User: The target is a CBS domain-containing protein from Desulfobulbaceae.

Target sequence: MKARDIMVTISDYLAPDMPLREAVLQMRNSKRHHGLAVKGMLVRDKQDNVVGILSIKDIMRAVIPPYLSVDLSVFSWDNMLEDMTRRAREKTVADVMTKEVVSVADDDPLMVCVDIMIRKGLQRLPVKDEDGEIIGMVYIRDVYNLIADILVKEEN

Starting minibinder: SADEEYFRYILEEHVDDVDAVDDVDEAKALYDKYQKKLNKALKRYAKKLAEGASKKEQKRALQEAALYNVYFQVAMKVYIEALKAQ

Computed backbone of the complex, before any changes:
Amino acid sequence: MKARDIMVTISDYLAPDMPLREAVLQMRNSKRHHGLAVKGMLVRDKQDNVVGILSIKDIMRAVIPPYLSVDLSVFSWDNMLEDMTRRAREKTVADVMTKEVVSVADDDPLMVCVDIMIRKGLQRLPVKDEDGEIIGMVYIRDVYNLIADILVKEEN
Amino acid sequence: SADEEYFRYILEEHVDDVDAVDDVDEAKALYDKYQKKLNKALKRYAKKLAEGASKKEQKRALQEAALYNVYFQVAMKVYIEALKAQ
């Protein structure tokens, strides 16, 4: 089993100069993998180079500071998330994205994908074709489901 | 500092928890987890007030509760979106 056998093809990209709010809307509106929300999307510049990946974790880190030094009187208790999100409006995808995009080849064995994803704590792993073009994404949940399906099938 | 390391740790736990949610049952578990964490943080803050702890200790407890309030608001939105997707 290879990366190409379990990957999902990529149909949407973000631009690096895109406002963060617009990127969030695009991710919410994108076709869901297995009916699940899109939680990570590749970033491609005008030259079609993949320059990063924006994940839900990147967005949360950009919106929610790890340490509050802000006077709490500027936030309403019931609307703190909305207020923090509003304060992040000026940020672009490039400001918050992960720039080091780890990938695998489409003919890499599944075990190589699993090893990389576990070691680096990745929920999503881009897949390149032989020309170096990013053509798909491996999701760790799909790997778990495949393993579970194999185990159930062997018992039957 | 120790405070910065602690608050970074709880942020990273929360962002990892959100990223891992895959269905409505996991979204409900996330909601329940962060409701409990917020309630515990509020109880700690109330205890600091009642025992007359220093203003620094009171402010730290309030800041922790405020962060868990944001984390709970995220968990609530994740759960609402998962329910809509059913």

Model: None of these binders has been made or tested, so every structure and binding effect is a prediction.

User: If the binder gets the swap L67F, would you expect stronger or weaker binding?

Model: Much weaker, as predicted. Leu67, in the binder's third helix, rests against target Leu68. Phenylalanine is also hydrophobic, but the model cannot place this variant reliably. The rigid ring may fit poorly in these surroundings.

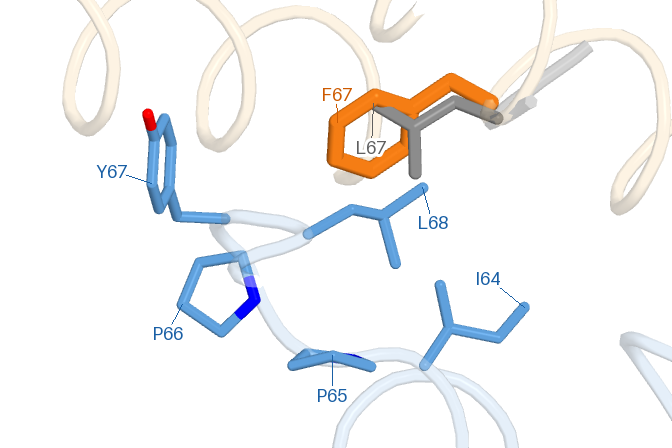
L67F near target Ile64 to Leu68, with the old side chain gray, the new one orange and target residues blue. Dashes in these pictures mark polar contacts in a single prediction; only those that persist from model to model count as bonds in the text.

User: Does a design with F7K, R8L, A20G and A66F bind more or less avidly than the starting one?

Model: Far less avidly, in the prediction. Binder Phe7 lies against target Tyr67, and Ala66 against target Trp77 and Met80, while Arg8 and Ala20 only graze the target. No dependable complex emerges. Losing one ring or crowding in another could be responsible, but the swaps cannot be separated.

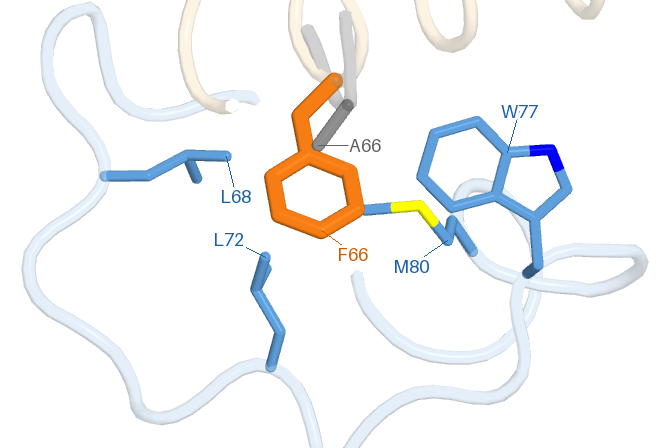
A66F laid onto the earlier pose, with target Leu68, Leu72, Trp77 and Met80.

User: With D22W, is binding tightened or loosened?

Model: Greatly loosened, by the look of the model. Asp22, in a binder loop, forms a salt bridge with target Arg141. Tryptophan is bulky and uncharged, so losing that pairing may be why the pose becomes uncertain.

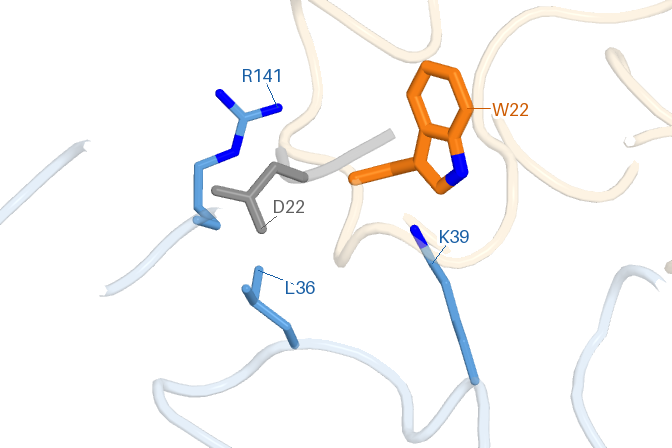
D22W laid onto the earlier pose, with target Leu36, Lys39 and Arg141.

User: Are L11W and E12D together favourable or unfavourable?

Model: Strongly unfavourable for predicted binding. In the binder's first helix, Leu11 nestles against target Ile64 and Pro66, and Glu12 pairs with target Arg61. The variant has no reliable placement. Tryptophan might be too large, or aspartate too short to reach.

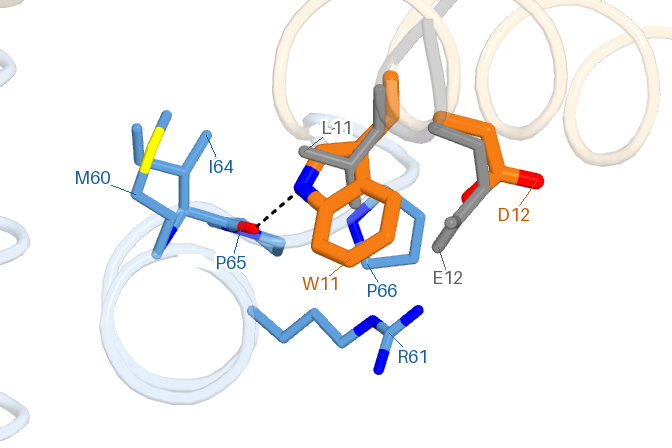
L11W and E12D beside target Met60, Arg61, Ile64, Pro65 and Pro66.

User: How does F7I with L67Q stack up against the starting design?

Model: Far behind it on computed binding. The original side chains make hydrophobic contacts with target Tyr67 and Leu68. One swap removes an aromatic ring and the other adds a polar amide, and no clear binding mode remains.

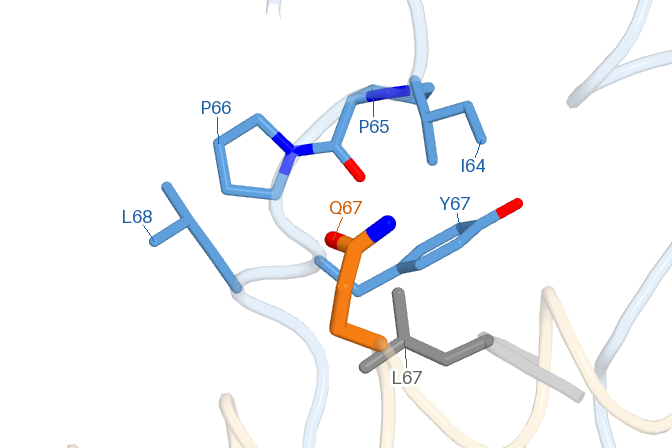
L67Q beside target Ile64 to Leu68.

User: Would F7I alone make a stronger or weaker binder?

Model: A much weaker one is predicted, again without a settled pose. Branched isoleucine may be a poor substitute for the flat ring against target Tyr67. Since this swap suffices for a large loss, the previous design says little about L67Q.

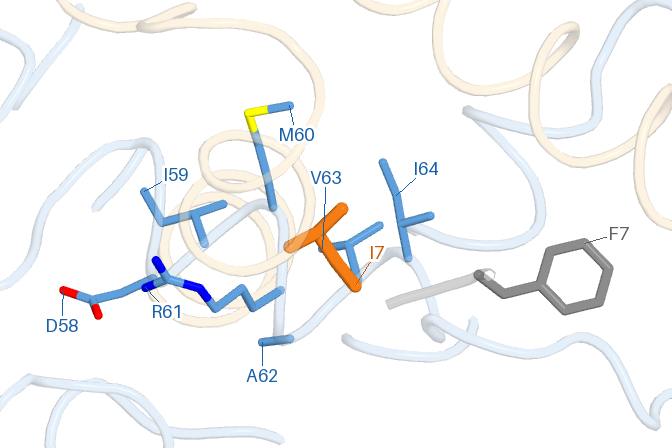
F7I laid onto the earlier pose, with target Asp58 to Ile64.

User: Does V70A bind more or less avidly?

Model: Far less avidly, the model suggests. Binder Val70 sits among target Ile64, Met80 and Met84. Alanine probably leaves a gap in this hydrophobic cluster, and the variant finds no convincing position.

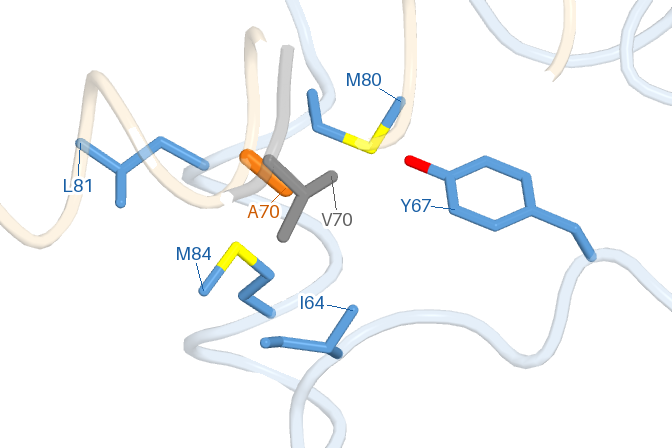
V70A with target Ile64, Tyr67, Met80, Leu81 and Met84.

User: Do L67W and K77Y tighten or loosen binding?

Model: They loosen it, as modelled. Binder Trp67 spreads along target Ile64 to Leu68, where leucine met just Leu68. Binder Tyr77 trades lysine's contact with target Leu81 for a hydrogen bond to target Arg28.

Despite these gains, binder Leu11 loses target Pro66, binder His14 loses target Met60, and binder Lys84 approaches the like-charged Arg28. Those changes may outweigh the added contacts.

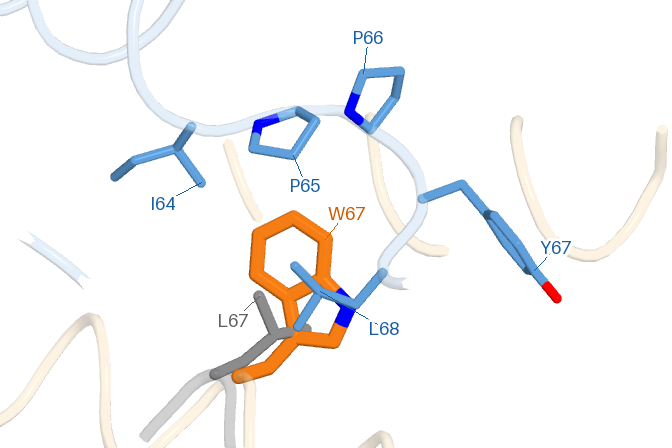
L67W beside target Ile64 to Leu68.

User: Is A65P with K77Y favourable or unfavourable?

Model: Very unfavourable, by prediction, with no trustworthy complex. Binder Ala65 only brushes target Trp77, but it lies within the third helix, which proline would tend to kink. That is a plausible cause, though replacing Lys77 beside target Leu81 may contribute.

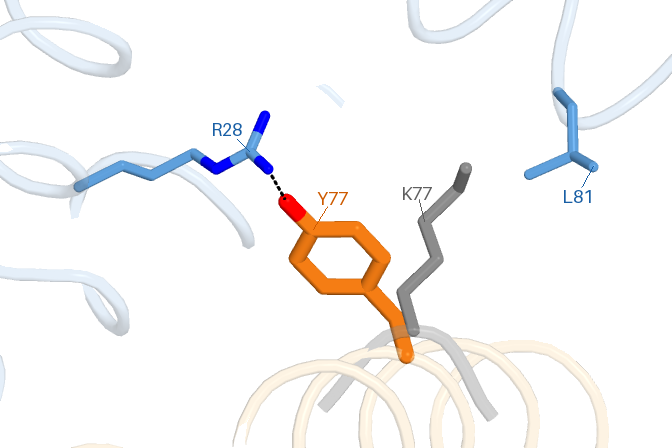
K77Y with target Arg28 and Leu81.

User: How does K77L compare with the starting design?

Model: It comes out ahead on predicted binding and becomes the best design so far. Leucine actually makes less contact with target Leu81 than lysine did, while binder Arg8 gains contact with target Pro66. Removing a positive charge near target Arg28 might help, but the contacts offer no clear explanation.

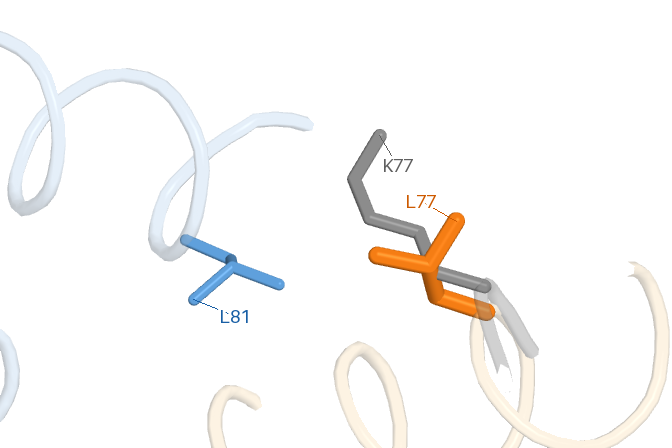
K77L beside target Leu81.

User: If F7P, V15F, L42R and L62E are added, is the binder stronger or weaker?

Model: Much weaker in the model, with no reliable pose. Binder Phe7 meets target Tyr67, Val15 meets target Lys57 and Met60, Leu42 meets target Trp77, and Leu62 meets target Leu72. The swaps bring a helix-breaking proline, extra bulk and charges to these largely nonpolar contacts, and any could hurt.

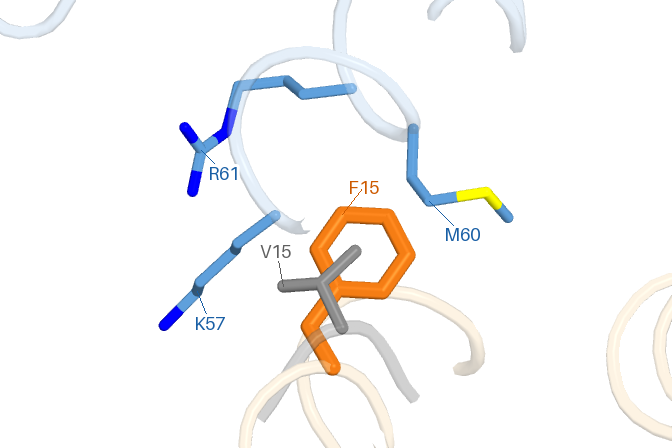
V15F with target Lys57, Met60 and Arg61.

User: Does V18I with A65L bind more or less avidly than the best design so far?

Model: Less avidly, as computed. Binder Ile18 keeps valine's contact with target Met60 and adds target Ile56, and binder Leu65 presses more fully against target Trp77. However, binder Asn69 loses target Met80, so the extra bulk may disturb the neighbouring fit.

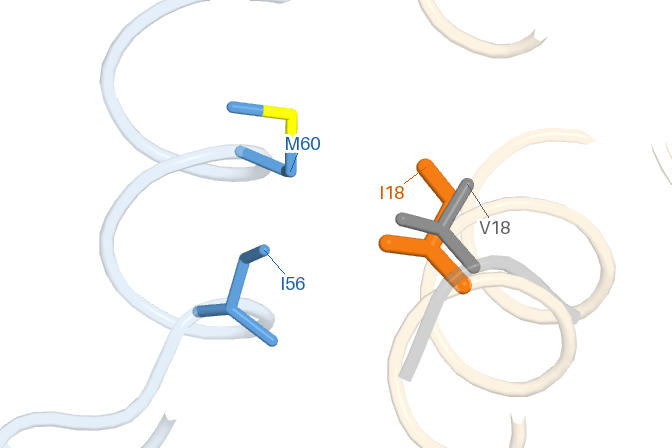
V18I with target Ile56 and Met60.

User: With Q63K, is binding tightened or loosened?

Model: Sharply loosened, judging by the prediction. Binder Gln63 lies against target Tyr67 and Leu68. Lysine replaces its neutral amide with a longer, charged side chain that this design seems not to accommodate, and the pose becomes doubtful.

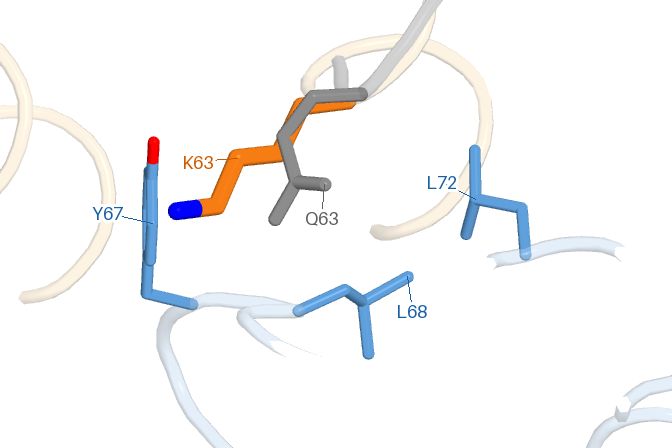
Q63K laid onto the earlier pose, with target Tyr67, Leu68 and Leu72.

User: Are L62M, Q63K, Y71F and L77K together favourable or unfavourable?

Model: Favourable for predicted binding, making this the best design so far. Binder Met62 keeps the contact with target Leu72, and Phe71 the one with target Ile64. Lys63 only skims target Tyr67, Leu68 and Leu72. The restored Lys77 lightly touches target Leu81, and binder Arg8 loses target Pro66.

Flexible methionine or the less polar ring may suit these hydrophobic partners, but the contacts do not explain the gain. The effect of Q63K evidently depends on the accompanying swaps.

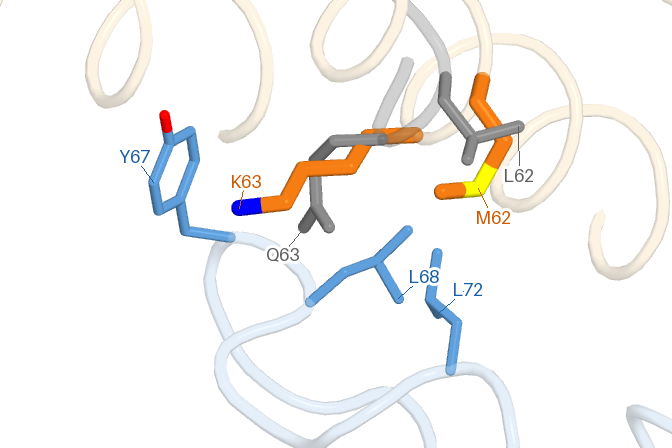
Q63K and L62M with target Tyr67, Leu68 and Leu72.

User: How does adding I10E stack up against that design?

Model: Far behind in predicted binding, with no dependable placement. Binder Ile10 has no consistent target contact, so the interface does not explain this. Glutamate might unsettle the binder's own fold.

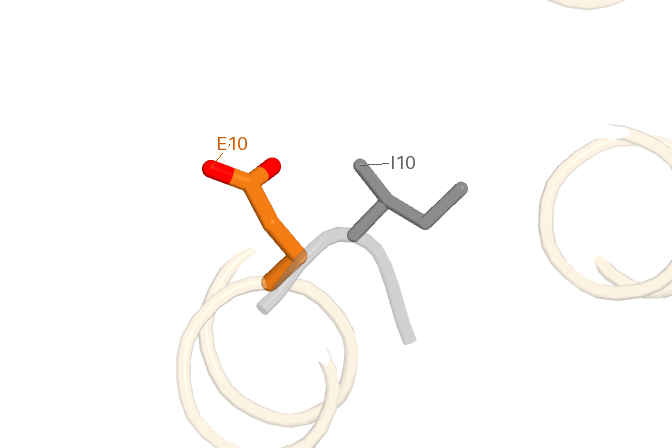
I10E, with no target residue close enough to be drawn.

User: Would V21D, L67E, F71I and V74Y give a stronger or weaker binder?

Model: A far weaker one is expected, and its pose is unresolved. Binder Val21 forms a backbone hydrogen bond to target Lys39, while Leu67, Phe71 and Val74 meet target Leu68, Ile64 and Leu81, respectively. Placing an acid against leucine is probably costly, but no single swap can be blamed.

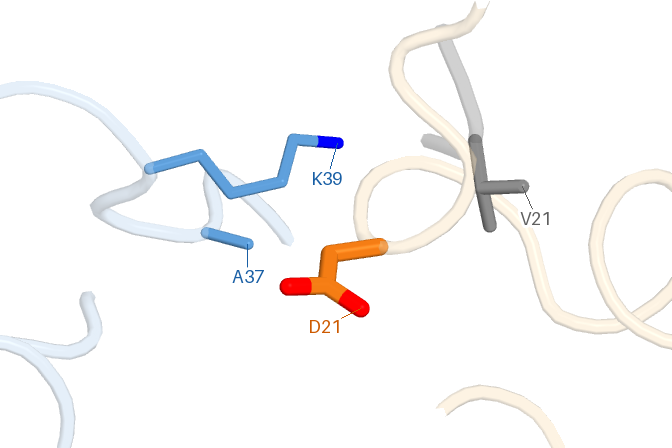
V21D laid onto the earlier pose, with target Ala37 and Lys39.

User: Does L67F with V78I bind more or less avidly than the best design so far?

Model: More avidly, in the prediction, so both swaps are kept. Binder Phe67 retains the contact with target Leu68, and position 78 has no steady target contact before or after. Binder Asp3, Glu4 and Phe7 leave target Tyr67, with Asp3 now meeting target Ser69 and Glu4 meeting target Pro65 and Pro66.

L67F alone fared badly in the starting design, so V78I or the swaps already carried forward may let the ring fit.

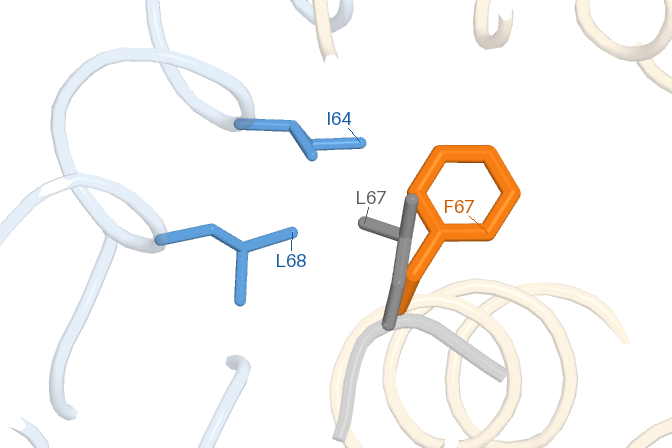
L67F with target Ile64 and Leu68.

User: Which design is best overall, and what does this target want?

Model: That last one, which carries L62M, Q63K, L67F, Y71F and V78I. Its predicted binding is far better than the starting design's, and its interface is modelled with confidence.

Final sequence: SADEEYFRYILEEHVDDVDAVDDVDEAKALYDKYQKKLNKALKRYAKKLAEGASKKEQKRAMKEAAFYNVFFQVAMKIYIEALKAQ

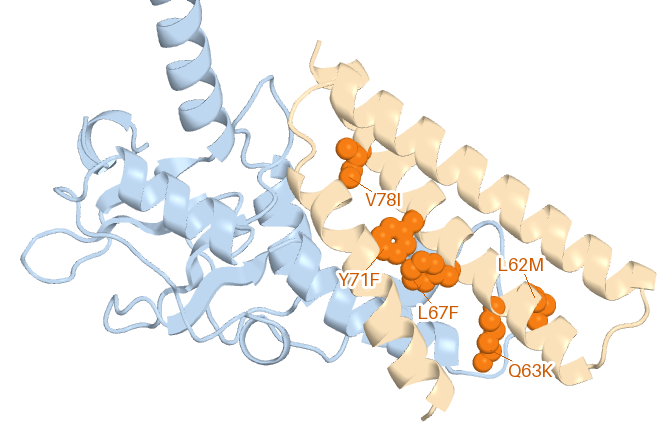
The whole final complex, with the target pale blue, the binder pale orange and side chains that differ from the start as orange spheres.

The predictions favor closely fitted hydrophobic side chains on the binder's third helix: Val70 against target Ile64, Met80 and Met84, Phe71 against Met60 and Ile64, Met62 against Leu72, and Val74 against Leu81. Small Ala65 and Ala66, with Leu42 from the second helix, meet target Trp77, whose backbone forms hydrogen bonds with binder Asn69 and Gln73. In the first helix, they favor aromatic Phe7, now against target Pro65 and Leu68, and aliphatic Leu11, Val15 and Val18 along the target's Ile56 to Pro65 stretch.

Acidic binder residues suit the target's positive charges: Glu12 pairs with Arg61, Asp16 and Asp19 with Lys57, Asp19 also with Arg124, and Glu81 with Arg28. Asp22, Asp23 and Glu26 gather around target Arg141.

The predictions argue against shrinking binder Val70, losing the ring at 7 or the acid at 22, or making Ile10 acidic. Helix prolines, extra bulk and charges at hydrophobic contacts are also suspect, though mostly on evidence from combined swaps. Lys63 and Phe67 are favored only in combination with other changes.